# Side-chain swaps in a minibinder against ModD

The target, putative pyrophosphorylase ModD from Paenibacillus, has the sequence: MIYISDEAIDRMIGEDVPYVDLTTWALDIGEKPGTIEYFSREAAVLCGTEEVLRMFAKLGVTPVFSLPSGTKVEPGQIYLSGKGTARSLHMAWKVTQNLLECCSGIATKTRRIVDKVKSVNPNVSVVSTRKSFPGTKAMSVKAILCGGAAPHRLGLSETVLVFKEHASFCGGPDAFVERISELKSKVPEKKLVVETDSIEYGLRLCRAGVDCLQFDKLPPDVLLAGSAELRAANPNVVLLAAGGIDEHNAEAYAASGVDVLVTTSLFFAKPLDMSVRLLPDGE

The 64-residue minibinder starts as: SFPERLLELAEAYRDGLISPFEFHALSIDAYEESGDEDAEEYMEALLEAYDRGDLEEFRRRYVR

Predicted structure:
Amino acid sequence: MIYISDEAIDRMIGEDVPYVDLTTWALDIGEKPGTIEYFSREAAVLCGTEEVLRMFAKLGVTPVFSLPSGTKVEPGQIYLSGKGTARSLHMAWKVTQNLLECCSGIATKTRRIVDKVKSVNPNVSVVSTRKSFPGTKAMSVKAILCGGAAPHRLGLSETVLVFKEHASFCGGPDAFVERISELKSKVPEKKLVVETDSIEYGLRLCRAGVDCLQFDKLPPDVLLAGSAELRAANPNVVLLAAGGIDEHNAEAYAASGVDVLVTTSLFFAKPLDMSVRLLPDGE
Amino acid sequence: SFPERLLELAEAYRDGLISPFEFHALSIDAYEESGDEDAEEYMEALLEAYDRGDLEEFRRRYVR
């Protein structure tokens, strides 16, 4: 479960329902009782039903039925429903549908990629980057968790991750290698991760005691050959592949001898076709 | 172009004209319609530029 603040829920509602639903007011139907039902037109992994229930509470919709996030549903399956006045139901309709479509899209794509990776090597993990769409970070993280992946890191303070842009301020890559022992002593409870595009430099980092190597944009065959050498030099090293990994090449990378695949592609999911029905009561 | 469309969407989101989920959905629609083999690179660059508060850098590099 991911913490979503009430301010975030209120912001989502307020972005869609500015003041008055003019059509409902003009038709004088606002007090008429009705039912809202959510179903998917596609097979899906659900994400966001708990947040919809929180929106229901704020908008005056009484929940009737709900399946939790992470549940796999089939086309046509009703997974969430509620009752309320036409005013409440119309206020809830589009904002809740948009949330479910986007978040379940990410969760479903994530599950597909994770399943492909695990089918090749069950010991390989899939993790996201920090490059989610702005304003969606908490829900995007929830969605990849629902799909069986995890975040690589959630912010700058979480891990020590060294790029060439850091090493350049140390006097360059050769000078940085000399600093690894000192760095490990300074933050001994944190894993030290170094990104590189060179197996040869990776070997030097392994001998210097780096905990994890993240390889940027190396092809799977280079990684496979290199991983054997790296593990011989440091049997405890954790190997990550990053850069350009997507649904089409994830299986090849899963076979490349690395432990972790890092990919932004999880977030670049088409919203699923998740439909909603509003019905007056007495139908 | 796809980079131009992405920039327009990011500016619309920044200016409060579209929601985060609309920004997501419309960006993915444009991404799929582009057929550009560099589309994911433009997406990552756009999101990074947004996070830094520097959409003008993205404009200079990718939109001409």

The site combines target helix residues, including Met12, Leu99 and Cys102, with two loop stretches, Arg130 to Thr136 and Phe268 to Pro271. The binder meets it mainly through its second and third helices. All structures and binding outcomes here are computed, not measured.

## Ser19His/Met43Ile

What happens with histidine in a binder loop and isoleucine in helix 3?

The mutant ranks about the same, so the starting design stays. Ser19 only grazes the target's Glu15, whereas histidine lies against Glu15 and Met12 and hydrogen-bonds to the Met12 backbone. Ile43 touches the target's Phe133 and Phe268, as methionine does. The added contacts bring no evident gain.

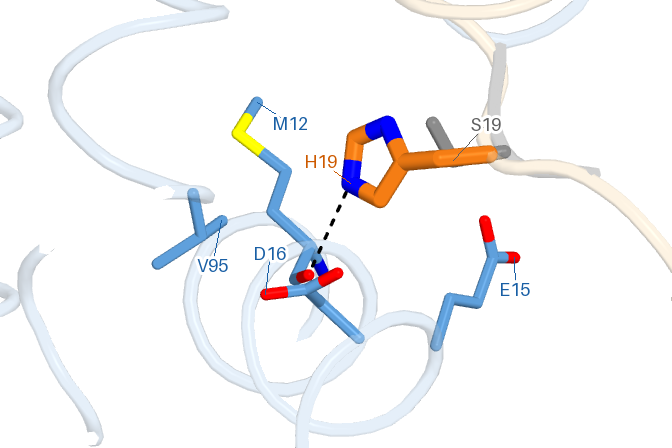
Ser19His near the target's Met12 and Glu15, with the old side chain gray, the new one orange and target residues blue. These views use one predicted model apiece and draw its polar contacts as dashes; the text goes by what most predictions agree on, which may be fewer bonds.

## Pro20Ala/Leu26Met

How does the binder respond to alanine and methionine in helix 2?

It is predicted to bind better, and this becomes the best design so far. Ala20 keeps proline's contact with the target's Gly135 and adds a backbone hydrogen bond to Glu15, plausibly through the amide hydrogen that proline lacks. Neither residue at binder position 26 touches the target steadily, although the swaps are not tested apart.

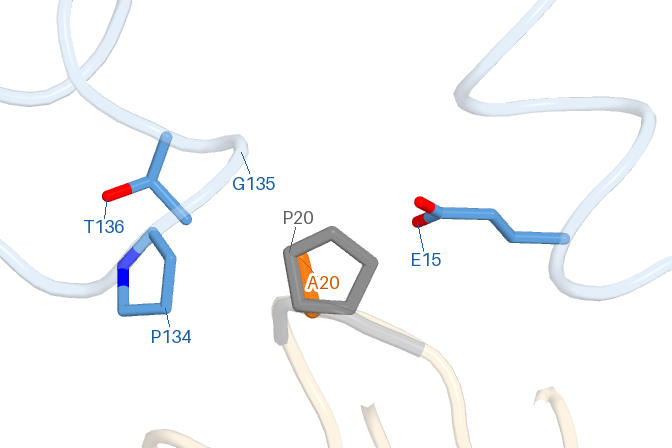
Pro20Ala beside the target's Glu15 and Gly135.

## Phe23Tyr/His24Met/Glu48Asp

What follows from two swaps in helix 2 and a shorter acid in helix 3?

Predicted affinity is far lower, and the swaps are dropped. Beforehand, Phe23 and His24 both rest on the target's Phe133, His24 bonds to the Ala269 backbone, and Glu48 forms a salt bridge with Lys131. Aspartate might fall short of that lysine, but the mutant has no reliable placement from which to judge.

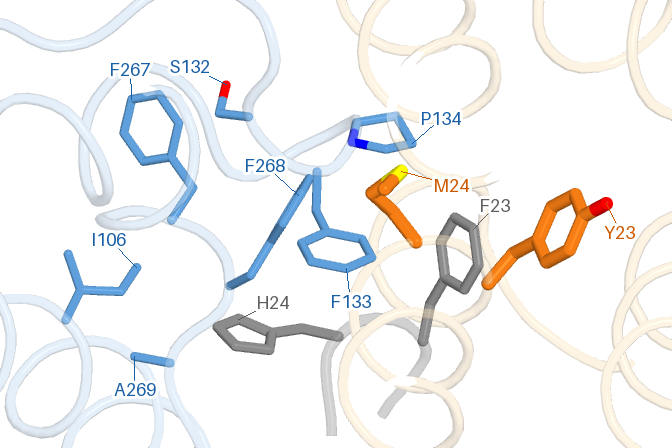
His24Met and Phe23Tyr, overlaid on the earlier design's pose, near the target's Ile106, Phe133 and Pro134.

## Phe23Val/Glu32Thr/Met43Ile

How do three side chains that branch close to the backbone fare?

The modelled interaction gets much weaker, so none is kept. Val23 hardly reaches the target's Pro134 and gives up the ring's contact with Phe133, while neutral Thr32 loses the salt bridge to Lys270. Ile43 retains its partners and appeared earlier without net harm, which points toward the other two swaps.

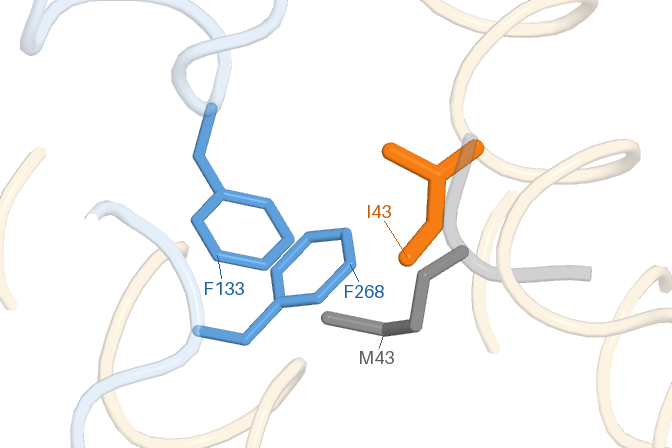
Met43Ile beside the target's Phe133 and Phe268.

## Phe23Pro/Ile28Val/Glu40Arg

What do proline and valine in helix 2 do alongside a charge reversal in helix 3?

This mutant ranks far worse and is set aside. The original Phe23 covers the target's Phe133 and Pro134, while Ile28 and Glu40 touch Phe268. No convincing bound arrangement emerges for their replacements. Proline may distort the helix as well as removing a ring, but its share of the loss is unknown.

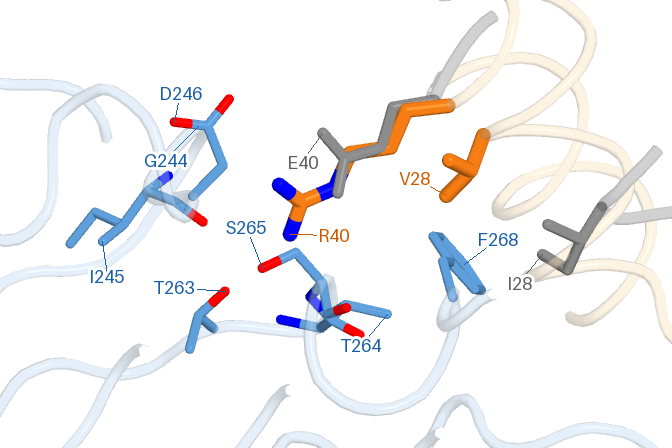
Ile28Val and Glu40Arg, superimposed on the earlier design's pose, with the target's Asp246, Ser265 and Phe268.

## Ala20Leu/His24Asn/Ser27Trp

What comes of two larger side chains and an asparagine along helix 2?

The binder is predicted to bind much worse, and the best design so far stands. Before the swaps, Ala20 sits against the target's Gly135, Ser27 against Phe133, and His24 against Cys102, Ile106 and Phe133. Crowding or lost nonpolar contact could be responsible, though the mutant's position is too uncertain to tell.

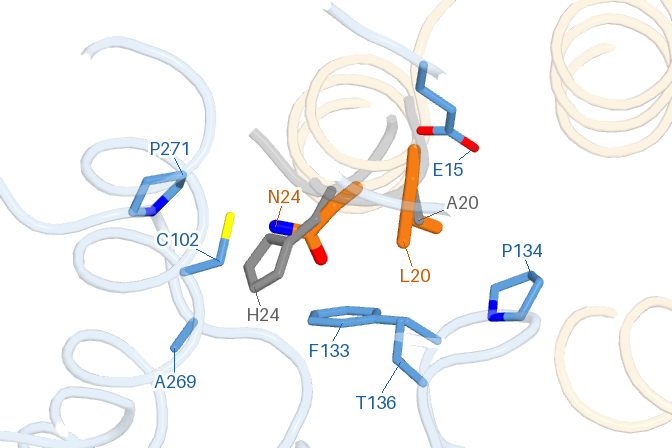
His24Asn and Ala20Leu near the target's Glu15, Cys102 and Phe133.

## Ile28Asn/Glu32Asp/Asp51Tyr

What is the effect of an amide and a shorter acid in helix 2, plus a ring in helix 3?

Predicted affinity is higher, and all three swaps carry forward. Asn28 gives up isoleucine's contacts with the target's Phe133 and Lys270 but hydrogen-bonds to the Ala269 backbone, a bond His24 loses. Asp32 preserves the Lys270 salt bridge. Where Asp51 makes no lasting contact, tyrosine reaches the target's Pro134 and bonds to the Ser132 backbone. The exposed loop backbones seem to suit polar groups, though no swap can be credited alone.

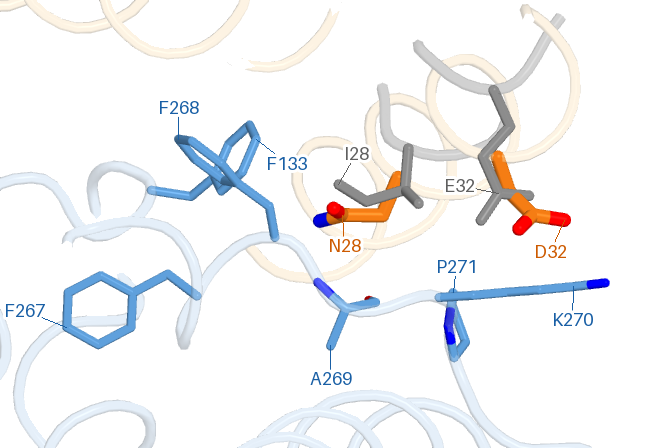
Ile28Asn and Glu32Asp beside the target's Phe268, Ala269 and Lys270.

## Phe21Ser/Glu40Ser/Tyr50His

How do two serines and a histidine compare with the residues they replace?

They rank far worse and are discarded. Phe21 nestles among the target's Met12, Leu99, Cys102, Cys103, Thr136 and Met139, while serine offers only a hydrogen bond to Glu15. Ser40 loses glutamate's salt bridge to the target's Lys109 and hydrogen bond to Ser265. His50 still touches Pro134, so the vacated hydrophobic patch and missing polar links are the likelier causes.

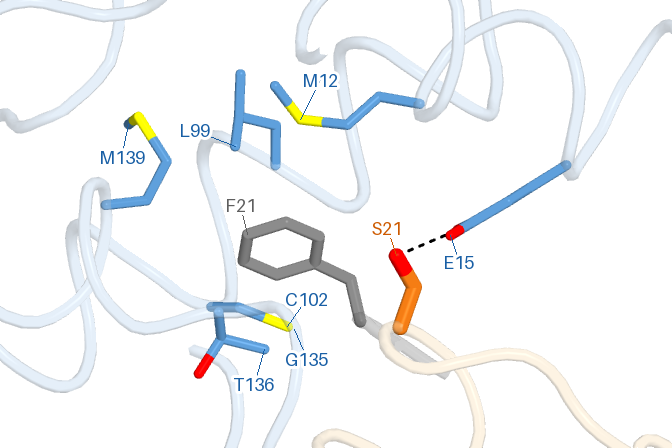
Phe21Ser with the target's Met12, Glu15, Leu99 and Met139.

## Ala20Leu/Glu44Asp

What happens when binder position 20 grows and the acid at 44 shortens?

The modelled interaction becomes far weaker, and neither swap stays. Leu20 touches the target's Thr136 instead of Gly135, while the binder's Phe21 loses Thr136 and Cys103. Asp44 merely contacts the target's Lys131, without glutamate's salt bridge to it or hydrogen bond to Thr264. Excess bulk and insufficient reach may both contribute.

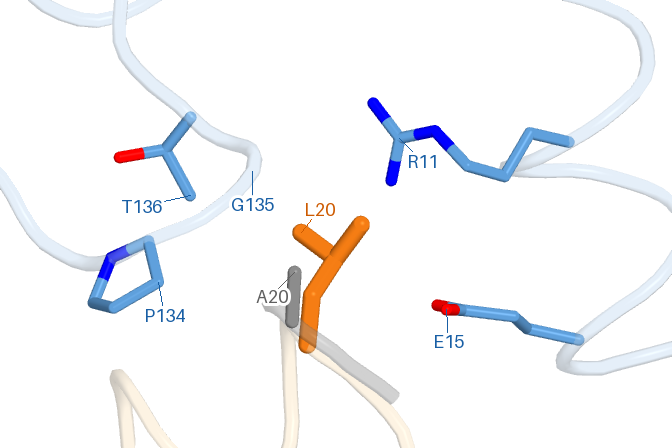
Ala20Leu near the target's Glu15, Gly135 and Thr136.

## His24Leu/Tyr51Leu

What does leucine do in place of two rings?

Predicted affinity is about unchanged, so the best design so far remains. Leu24 keeps the target's Cys102 and Phe133 and exchanges Ile106 for Thr136. Leu51 loses tyrosine's links to the target's Ser132 and Pro134, and only brushes Arg130. Meanwhile the binder's Asn28 gains a bond to the Phe267 backbone. Gains may offset losses, or Tyr51 may matter less than its contacts suggest.

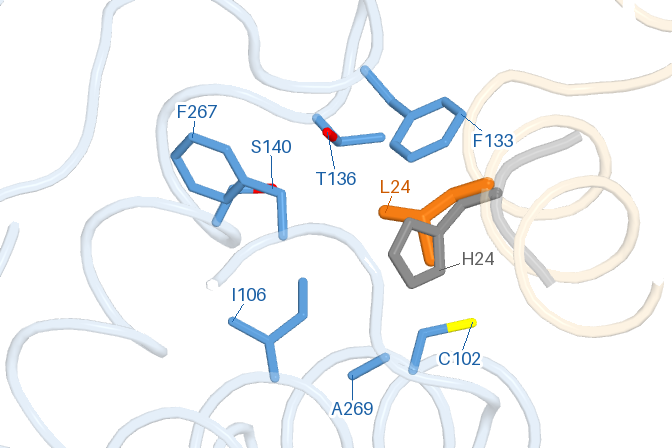
His24Leu among the target's Cys102, Ile106, Phe133 and Thr136.

## Phe23Tyr/His24Met/Asp29Arg

How does an earlier pair of swaps behave alongside arginine in helix 2?

This mutant is predicted to bind better and becomes the best design so far. Tyr23 retains the target's Phe133 and Pro134, and Met24 touches Cys102, Phe133 and Thr136. Asp29 only skims the target's Lys270 and Pro271, but the longer, positive arginine lies on Pro271 and forms a salt bridge with Glu101. The binder's Asp32 loses its Lys270 bridge.

The same pair ranked far worse with Glu48Asp. Both the third swap and the parent design differ here, so that loss cannot be pinned on a single change.

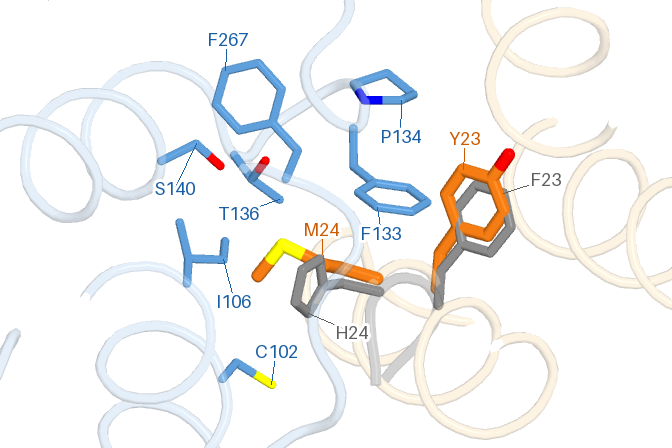
His24Met and Phe23Tyr beside the target's Cys102, Phe133, Pro134 and Thr136.

## Ala25Phe/Glu40Thr/Leu47Trp

What results from a new ring in each of helices 2 and 3, with threonine replacing an acid?

Predicted affinity is much lower, and the swaps are left behind. Phe25 makes fuller contact than alanine around the target's Asn98, Cys102 and Pro271, but the binder's Arg29 loses its bridge to Glu101. Thr40 gives up the target's Lys109 and Ser265. Trp47 leaves leucine's partners, Phe133 and Phe268, for Arg130, Lys131 and Ser132. The new contacts apparently fail to repay those lost.

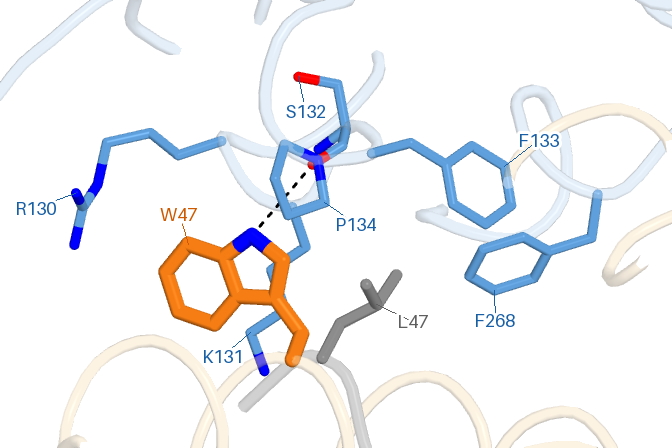
Leu47Trp near the target's Arg130, Lys131, Ser132, Phe133 and Phe268.

## Tyr13Ser/Glu48Arg

What about serine in helix 1 together with arginine in helix 3?

The binder ranks far worse, and both swaps are dropped. Ser13 touches the target's Phe133 in place of tyrosine's contact with Pro134. Glu48 by now scarcely meets the target's Lys131, but arginine puts a like charge near it, and the binder's Glu44 and Tyr51 no longer lie against that lysine. Repulsion is a plausible contributor, as is the missing ring.

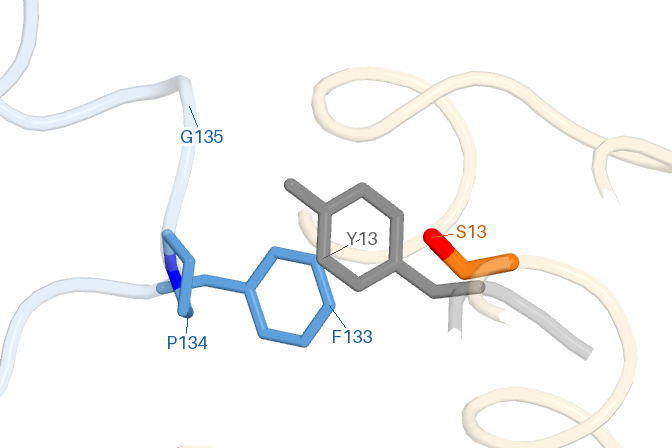
Tyr13Ser beside the target's Phe133 and Pro134.

## Phe21Leu/Ser27Leu/Asp32Met

How does helix 2 take to two leucines and a methionine?

The modelled interaction gets much weaker, leaving the best design so far in place. In that design, Phe21 occupies the target's Met12, Leu99 and Met139 patch, Ser27 meets Phe133, and Asp32 touches Lys270. Leucine could be too small at 21 or too large at 27, but the mutant cannot be placed dependably enough to say.

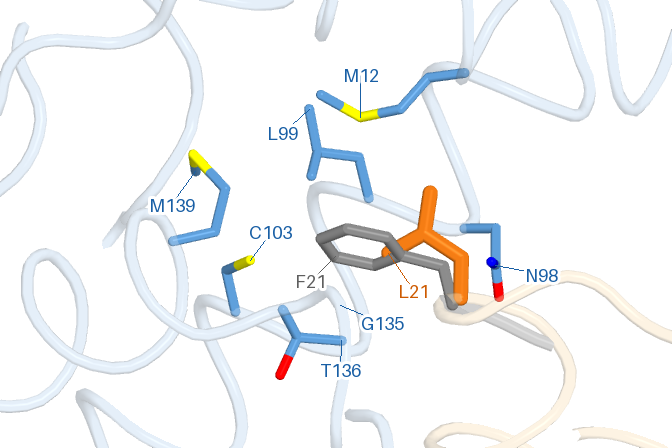
Phe21Leu, laid over the earlier design's pose, near the target's Met12, Leu99 and Met139.

## The resulting design

The best design overall carries Pro20Ala/Phe23Tyr/His24Met/Leu26Met/Ile28Asn/Asp29Arg/Glu32Asp/Asp51Tyr. It is predicted to bind far better than the start, with a confidently modelled interface.

Its sequence is: SFPERLLELAEAYRDGLISAFEYMAMSNRAYDESGDEDAEEYMEALLEAYYRGDLEEFRRRYVR

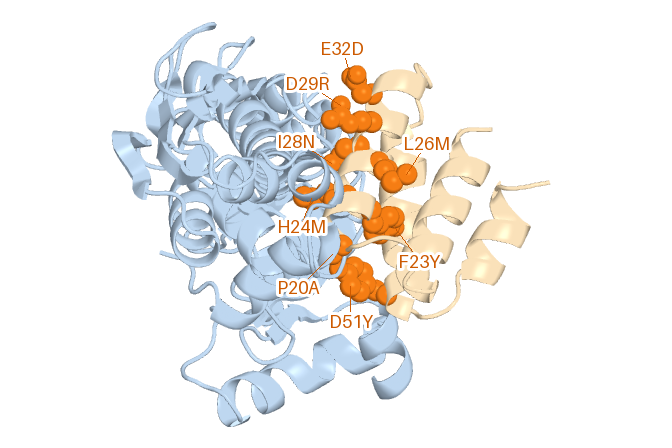
The whole final complex, with the target pale blue, the binder pale orange and side chains that differ from the start as orange spheres.

## What ModD wants from a binder

The predictions favor a nonpolar center. Binder Phe21 fills the patch around the target's Met12, Leu99 and Met139, and an aromatic ring at binder position 23 covers Phe133 and Pro134. Position 24 accommodates histidine, leucine or methionine near the target's Cys102, while Leu47 lies against Phe133 and Phe268. Small residues appear to suit binder positions 20 and 27.

Around that center, the models favor polar side chains with enough reach. Binder Glu40 pairs with the target's Lys109, Glu44 with Lys131, and Arg29 with Glu101. Asn28 and Tyr51 bond to the target's loop backbones, although Tyr51 may be replaceable.

The changes to avoid are those seen in mutants with much lower predicted affinity: removing the binder's rings at 13, 21 or 23, adding bulk at 20, 25, 27 or 47, replacing the glutamates at 40, 44 or 48, and losing the acid at 32. Every mutant combines several swaps, so these preferences remain inferences.